User: The target is a bacterial 4Fe-4S ferredoxin: MTKQKPKGTRKKKCIVEINREWCKGCGICIAFCPKGALTGGDDDKACWSPENCICCGACELRCPDMAIEVKQE

The starting antibody Fv, numbered sequentially along each chain: VH: QVQLVQSGAEVKKPGSSVKVSCKASGGSSRYYAISWVRQAPGQGLEWMGGILPSFGLTNYAQKFQGRVTITADESTSTAYMELSSLRSEDTAVYYCARQRLYYGPGAFDYWGRGTLVTVSS VL: DIQMTQSPSTLSASVGDRVTITCRASEGIYNYLAWYQQKPGKAPKLLIYKASNLQSGVPSRFSGSRSGTEFTLTISSLQPDDFATYYCQQLYSSLYTFGGGTKVEIK

Predicted starting complex, target first:
């Protein structure tokens, strides 16, 4: 039985928050996420999936409504 | 009337590059993206990537990452797609299409006629 | 990537027939699906956006519907102009994918 060793490298982590009051549902962040980590909800507003996110922060910079905050950890 | 006018057919050798143009006329908005879709003979449609010129944004399908470059010149309302390291499997019709970015990523509502690129020895 | 499985691949029908084409997504995509018609040697033409909305200029005999991850394009009474290949496309995430196509042929 092999004991799992701790990893010697840290993975970059972040939290992506979408202010649903400010978001107008344009879809730019969805269309241009390189990893498909943002998708449309049933209200046309962006929804974040952490599984595919590489924490690049680009969606925050691109949002014309200033509705996205990427909190690096 | 919205029109997307593409450059003419090209014959290329393996290992070379091709650059296809797509000039948009009629209707403009900072929220209109241009996507590139290819279709090999007798095959289906395959999205390659897109550009939103007003925001300077590009995105590429993983299959083409590293070989495709999409650019735009807003002064001429023209988008370009360049595919490098061509192989015979890249023989296809290459379409540009407009995508509206209202109410989420929109459908491709206008398409160019297509540009046939033939890659042969 | 989200896979779009389209069926049937080929369909033979007569003028006046009700034609149904199915597209199934590998995961939930809400209503982020489009339908296109393509005739030989021509570019695709948008028919339906957001699963069920008819694009301007498209005849009302075309309709789209959704049940869960299954999407249907229906032609209520097939016309000679409707013999073509039909493609679905997901627009839920940025790595857009098309179905494999359904060729509607004259019986």
């Amino acid at each position: 039985m092999t004991k799992q060793k701790p990893k010697g490298t840290r993975k970059k982590k972040c939290i992506v928050e979408i202010n649903r009051e400010w978001c107008k549902g344009c879809g730019i962040c969805i269309a241009f996420c390189p990893k498909g980590a943002l998708t449309g909800g049933d209200d046309d507003k962006a929804c974040w999936s952490p599984e595919n996110c590489i924490c690049c922060g680009a969606c925050e910079l691109r949002c014309p409504d200033m509705a996205i905050e990427v909190k690096q950890e | 009337q919205v029109q997307l006018v593409q450059s003419g057919a090209e014959v290329k050798k393996p290992g070379s590059s091709v650059k296809v143009s797509c000039k948009a006329s009629g209707g403009s908005s900072r929220y209109y993206a241009i996507s590139w879709v290819r279709q090999a003979p007798g095959q289906g449609l395959e999205w390659m990537g897109g550009i939103l010129p007003s925001f300077g944004l590009t995105n590429y399908a993983q299959k083409f990452q590293g070989r495709v470059t999409i650019t735009a010149d807003e002064s001429t309302s023209t988008a370009y797609m360049e595919l490098s390291s061509l192989r015979s499997e890249d023989t296809a019709v290459y379409y540009c299409a407009r995508q509206r970015l209202y109410y989420g990523p929109g459908a491709f509502d206008y398409w160019g006629r297509g540009t046939l690129v033939t890659v042969s020895s | 990537d989200i896979q779009m499985t389209q069926s049937p691949s080929t369909l033979s029908a007569s003028v006046g027939d009700r034609v149904t084409i199915t597209c199934r997504a590998s995961e939930g995509i809400y209503n982020y699906l489009a339908w296109y018609q393509q005739k030989p040697g021509k570019a695709p033409k948008l028919l339906i956006y957001k699963a069920s909305n008819l694009q301007s200029g498209v005849p009302s005999r075309f309709s789209g519907s959704r049940s869960g991850t299954e999407f249907t394009l229906t032609i209520s009474s097939l016309q000679p102009d409707d013999f073509a290949t039909y493609y679905c496309q997901q627009l839920y995430s940025s790595l857009y994918t098309f179905g494999g196509g359904t060729k509607v042929e004259i019986k």

Reply: Every structure and binding outcome here is a prediction from modelling, not a measurement.

User: Is this binder improved by heavy-chain tyrosine 103 to arginine, heavy-chain proline 105 to arginine and light-chain tyrosine 92 to histidine? The original residues contact target Gly25, Ile30 and Thr39, respectively.

Reply: It appears so, and this mutant becomes the incumbent. Arg105 forms a salt bridge with target Asp44 and hydrogen-bonds to the Asp42 backbone. His92 bonds to the Gly40 backbone, while Arg103 finds no lasting partner. Positive charge plausibly suits this acidic stretch, though no mutation can be credited alone.

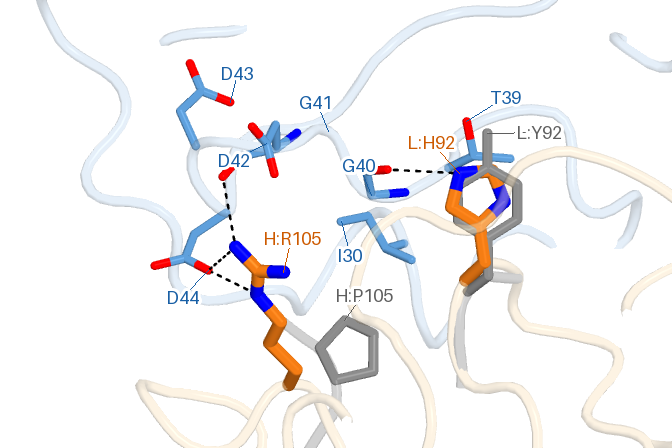
Light-chain tyrosine 92 to histidine and heavy-chain proline 105 to arginine near target Thr39 to Asp44, with old side chains gray, new ones orange and target residues blue. In every panel, a dashed line is a polar contact in that particular model; the text goes by what most predictions agree on, which may be fewer bonds.

User: True or false: heavy-chain glutamine 99 to leucine, heavy-chain tyrosine 102 to serine and light-chain glutamine 55 to histidine strengthen binding. Only Tyr102 has a steady contact, against target Cys26.

Reply: False; predicted binding gets weaker. Ser102 only grazes target Gly25 and Cys26, Leu99 brushes Ala31, and His55 makes no contact. Losing the aromatic ring may be the cost.

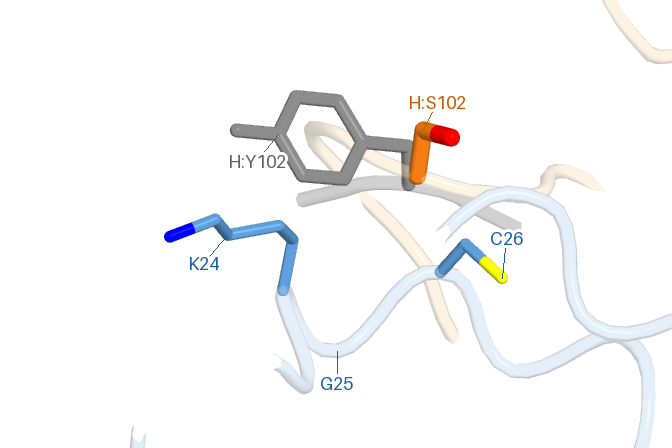
Heavy-chain tyrosine 102 to serine, with target Lys24, Gly25 and Cys26.

User: Light-chain Ser94, in CDR-L3, rests on target Ala31 and hydrogen-bonds to the Cys33 backbone. Does serine 94 to glycine reduce affinity?

Reply: No, predicted affinity increases, and the mutation is kept. Gly94 makes a backbone-to-backbone hydrogen bond with target Ile30, perhaps because glycine lets the loop settle closer to the helix. Heavy-chain Arg103 gains bonds to target Lys24 and Gly25, while Arg105 loses its Asp42 and Asp44 links.

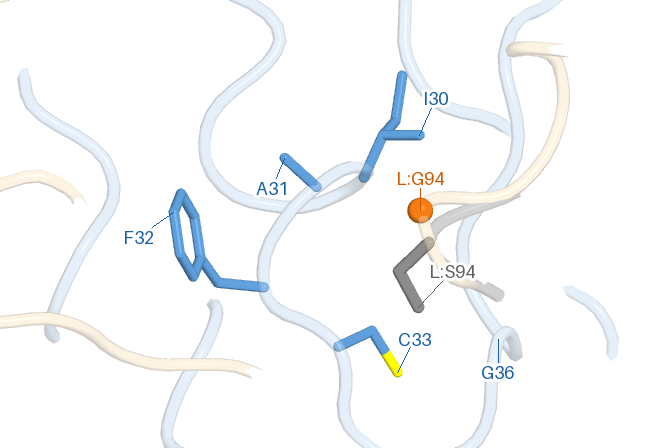
Light-chain serine 94 to glycine, with target Ile30 to Cys33.

User: Is a mutant with heavy-chain phenylalanine 55 to valine, heavy-chain glycine 104 to serine and light-chain leucine 95 to proline stronger or weaker than the incumbent? Phe55 covers target Ile28 and Pro64, Gly104 skims Gly25 and Asp44, and Leu95 lies against Lys35 and Gly36.

Reply: Much weaker, by prediction. The complex cannot be modelled reliably, so there are no contacts to interpret. Valine offers less hydrophobic surface and proline could distort CDR-L3, but the cause is unresolved.

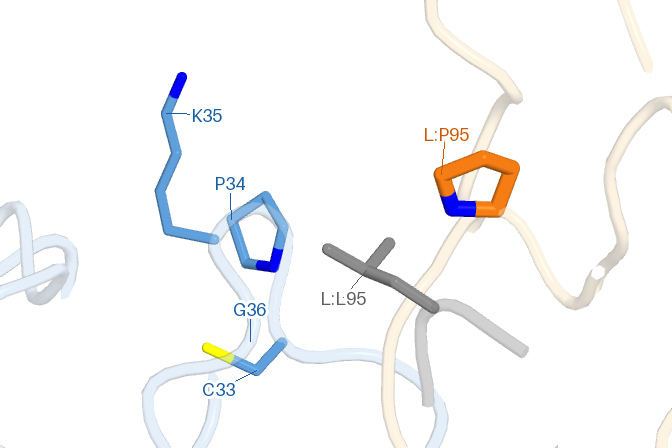
Light-chain leucine 95 to proline, with target Cys33 to Gly36.

User: Heavy-chain Leu101, in CDR-H3, sits against target Ile28 and Ala31. Determine whether leucine 101 to arginine retains, exceeds or falls short of the incumbent's binding.

Reply: It is predicted to fall far short. Arg101 holds no steady contact, and heavy-chain Tyr31 loses target Cys26 and Ile28. This nonpolar helix face probably offers a charged group nothing to pair with.

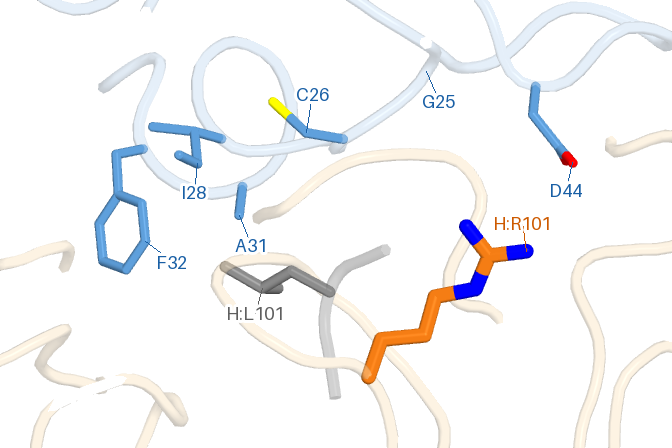
Heavy-chain leucine 101 to arginine, with target Ile28, Ala31 and their neighbours.

User: What happens to binding with light-chain tyrosine 32 to proline? This CDR-L1 tyrosine lies over target Gly40 and Gly41 and hydrogen-bonds to the Gly41 backbone.

Reply: Predicted binding gets far weaker. Pro32 loses those contacts, and light-chain His92 drops one bond to target Gly40. Glycines leave the backbone exposed, which likely suits a flat ring bearing a hydroxyl. Proline offers neither and may also bend the loop.

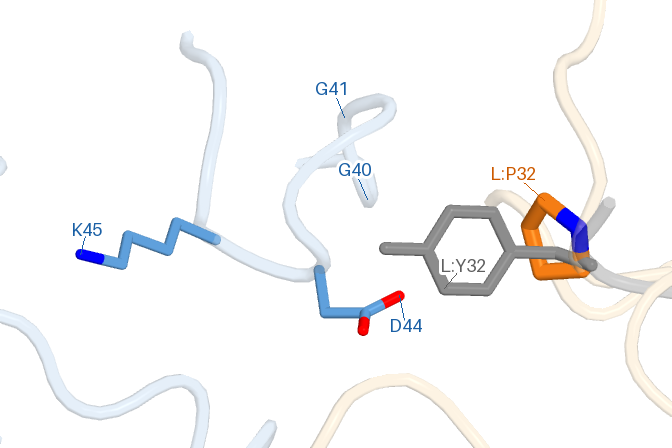
Light-chain tyrosine 32 to proline, with target Gly40, Gly41, Asp44 and Lys45.

User: Is the binder improved by light-chain histidine 92 to glutamine, glycine 94 to tyrosine and tyrosine 96 to phenylalanine? His92 contacts target Thr39 and Gly40, Gly94 bonds to Ile30, and Tyr96 grazes Ala31.

Reply: It appears not; predicted binding worsens sharply. Gln92 preserves the histidine's contacts and Phe96 leans on target Ala31. Tyr94 reaches Pro34 and Gly36 but lacks the Ile30 bond. Bulk at 94 is a plausible culprit, though it is not isolated.

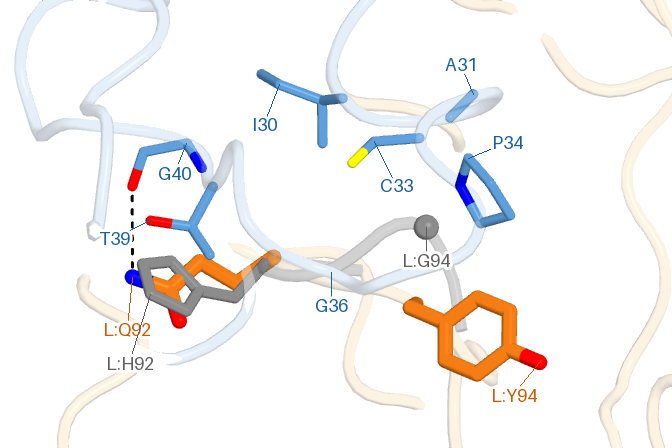
Light-chain histidine 92 to glutamine and glycine 94 to tyrosine, with target Ile30, Pro34, Gly36, Thr39 and Gly40.

User: True or false: reverting light-chain histidine 92 to tyrosine strengthens binding. The histidine touches target Thr39 and bonds to Gly40 through both backbone and side chain.

Reply: False; predicted binding is essentially unchanged, so His92 stays. Tyr92 keeps the backbone bond and trades the side-chain bond to Gly40 for one to Thr39. Either polar ring seems to serve, hinting that the earlier gain owed more to the heavy-chain arginines.

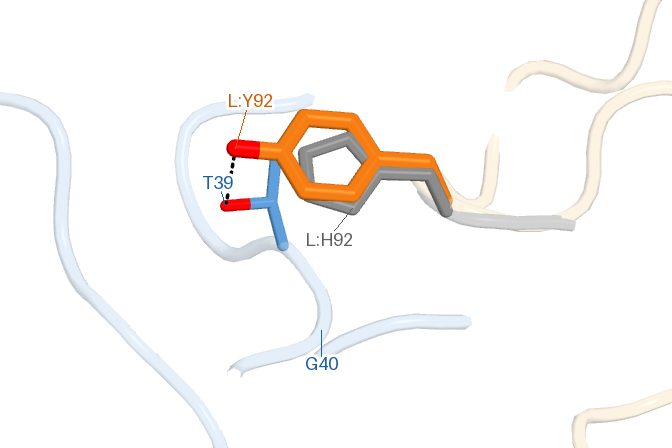
Light-chain histidine 92 to tyrosine, with target Thr39 and Gly40.

User: Do heavy-chain glycine 50 to asparagine, tyrosine 102 to glutamine and glycine 104 to leucine reduce affinity? Gly50 brushes target Phe32, Tyr102 rests on Cys26, and Gly104 skims Gly25 and Asp44.

Reply: Yes, predicted affinity drops steeply. Asn50 meets target Phe32 and Gln102 keeps Cys26, but Leu104 finds no partner. Heavy-chain Asn59 and Arg103 lose hydrogen bonds, although Arg105 regains its salt bridge. Side chains replacing the glycines may crowd the fit.

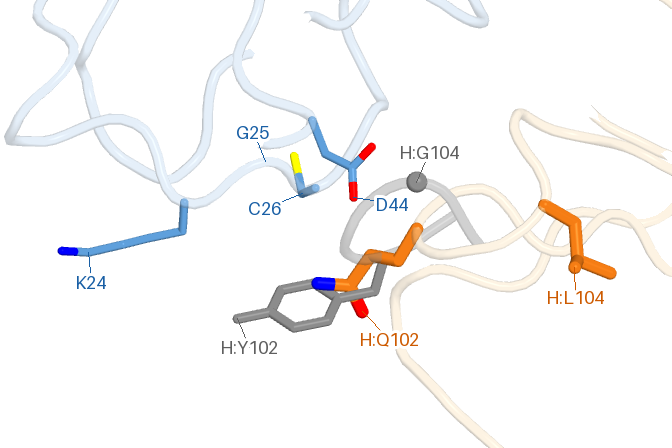
Heavy-chain tyrosine 102 to glutamine and glycine 104 to leucine, with target Lys24 to Cys26 and Asp44.

User: Light-chain Tyr96 only just reaches target Ala31. Is tyrosine 96 to threonine stronger or weaker than the incumbent?

Reply: Stronger, in the prediction, so it becomes the incumbent. Thr96 has no steady target contact. In the heavy chain, Ala33 gains target Phe32, Tyr102 gains Gly25 and Arg105 bonds to Asp42, while Arg103 loses its bonds and Leu101 leaves Ala31. The effect seems indirect: a smaller residue may let neighbouring loops resettle.

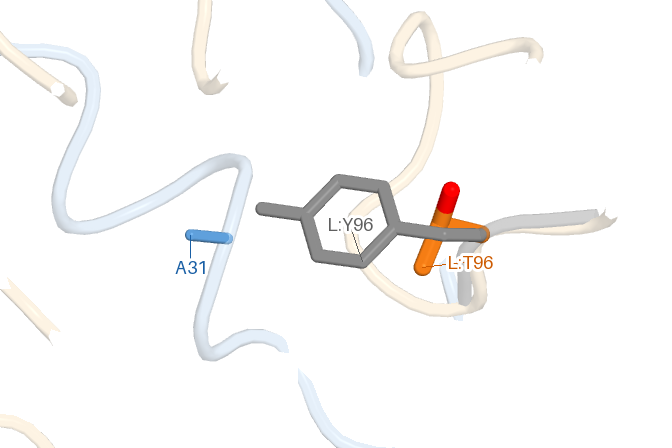
Light-chain tyrosine 96 to threonine, with target Ala31.

User: Heavy-chain Leu52, in CDR-H2, contacts target Ile28 and Phe32. Does leucine 52 to arginine retain, exceed or fall short of the incumbent's binding?

Reply: It falls far short in the model. Arg52 still touches both, but heavy-chain Tyr31 and Phe55 lose target Ile28, and Phe55 also loses Pro64. A long, charged side chain probably disrupts this hydrophobic cluster.

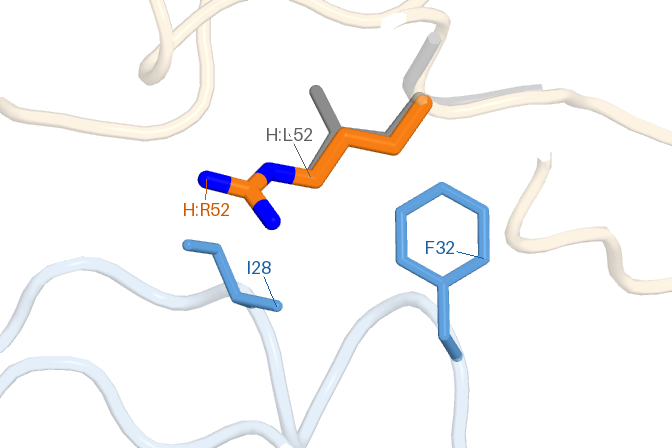
Heavy-chain leucine 52 to arginine, with target Ile28 and Phe32.

User: What happens with heavy-chain isoleucine 51 to valine, heavy-chain asparagine 59 to arginine and light-chain histidine 92 to asparagine? Ile51 grazes target Phe32, Asn59 touches it and bonds to the Ala31 and Cys33 backbones, and His92 holds Thr39 and Gly40.

Reply: Binding is predicted to get much weaker. Val51 changes little. Arg59 extends to target Pro34 but lacks the Ala31 bond, Asn92 lacks the backbone-to-backbone bond with Gly40, and light-chain Tyr32 loses Gly41. These losses could share the blame.

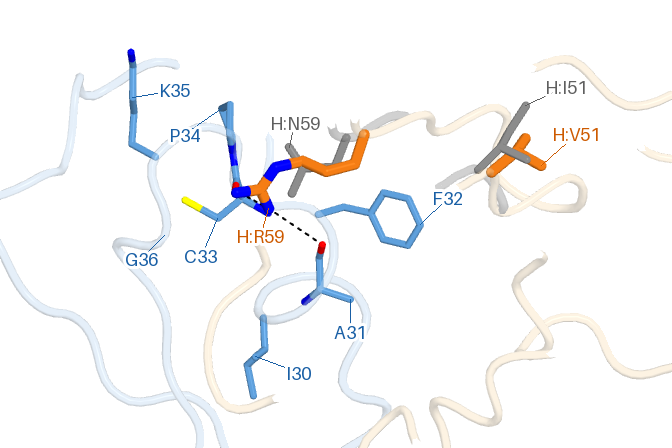
Heavy-chain asparagine 59 to arginine and isoleucine 51 to valine, with target Ile30 to Gly36.

User: Is the binder improved by heavy-chain phenylalanine 55 to methionine? The ring covers target Ile28 and Pro64.

Reply: It appears not; predicted binding stays level, and Phe55 remains. Met55 keeps target Ile28 and exchanges Pro64 for Arg62. A sizeable hydrophobic side chain seems sufficient, aromatic or not.

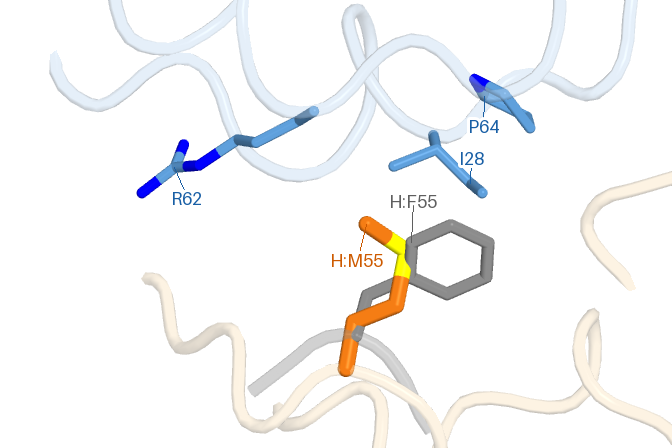
Heavy-chain phenylalanine 55 to methionine, with target Ile28, Arg62 and Pro64.

User: True or false: heavy-chain tyrosine 31 to valine strengthens binding. This CDR-H1 residue lies against target Cys26 and Ile28.

Reply: False; predicted binding gets weaker. Val31 keeps neither contact, presumably because it is too short. A new backbone bond from heavy-chain Tyr102 to target Cys26 does not appear to compensate.

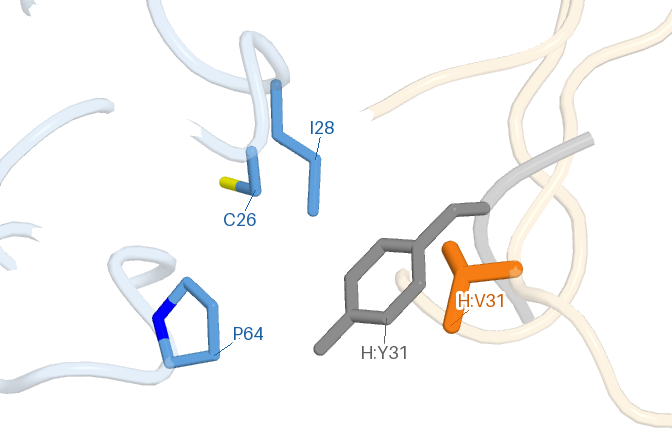
Heavy-chain tyrosine 31 to valine, with target Cys26, Ile28 and Pro64.

User: Heavy-chain Thr58 makes only glancing contact with target Phe32. Does threonine 58 to phenylalanine reduce affinity?

Reply: No, predicted affinity seems steady, and the incumbent stands. Phe58 engages target Phe32 no more closely, so its ring probably points away from the interface.

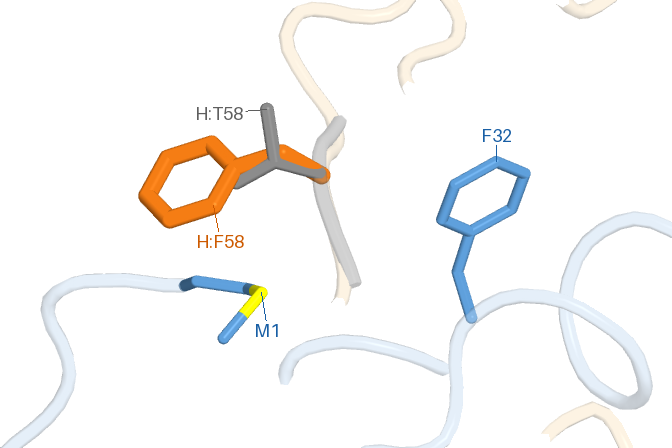
Heavy-chain threonine 58 to phenylalanine, with target Met1 and Phe32.

User: Which design is best overall?

Reply: The incumbent, with heavy-chain Arg103 and Arg105 and light-chain His92, Gly94 and Thr96. It is predicted to bind far better than the starting design: VH: QVQLVQSGAEVKKPGSSVKVSCKASGGSSRYYAISWVRQAPGQGLEWMGGILPSFGLTNYAQKFQGRVTITADESTSTAYMELSSLRSEDTAVYYCARQRLYRGRGAFDYWGRGTLVTVSS VL: DIQMTQSPSTLSASVGDRVTITCRASEGIYNYLAWYQQKPGKAPKLLIYKASNLQSGVPSRFSGSRSGTEFTLTISSLQPDDFATYYCQQLHSGLTTFGGGTKVEIK

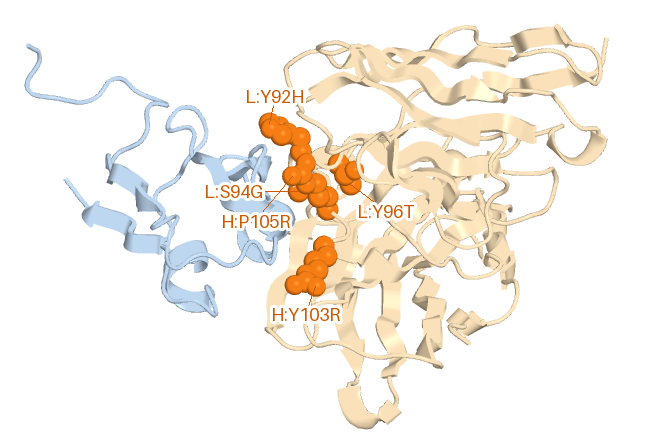
The whole final complex, target pale blue and binder pale orange, with side chains that differ from the start as orange spheres.

User: What does this target want from a binder?

Reply: The predictions favor hydrophobic cover over target Ile28 and Phe32: heavy-chain leucines at 52, 57 and 101, phenylalanine or methionine at 55, and a large residue such as Tyr31. Heavy-chain Asn59 bonds to the backbone at the helix end, Tyr102 covers Gly25 and Cys26, and Arg105 meets the acidic Asp42 and Asp44.

Along target Thr39 to Gly41, they favor polar rings: light-chain Tyr32, and histidine or tyrosine at 92. Small residues do well at light-chain 94 and 96.

They disfavor arginine at heavy-chain 52 or 101, valine at heavy-chain 31 and proline at light-chain 32. Replacing heavy-chain Tyr102 or Gly104 also looks risky, though that evidence comes only from combined mutations.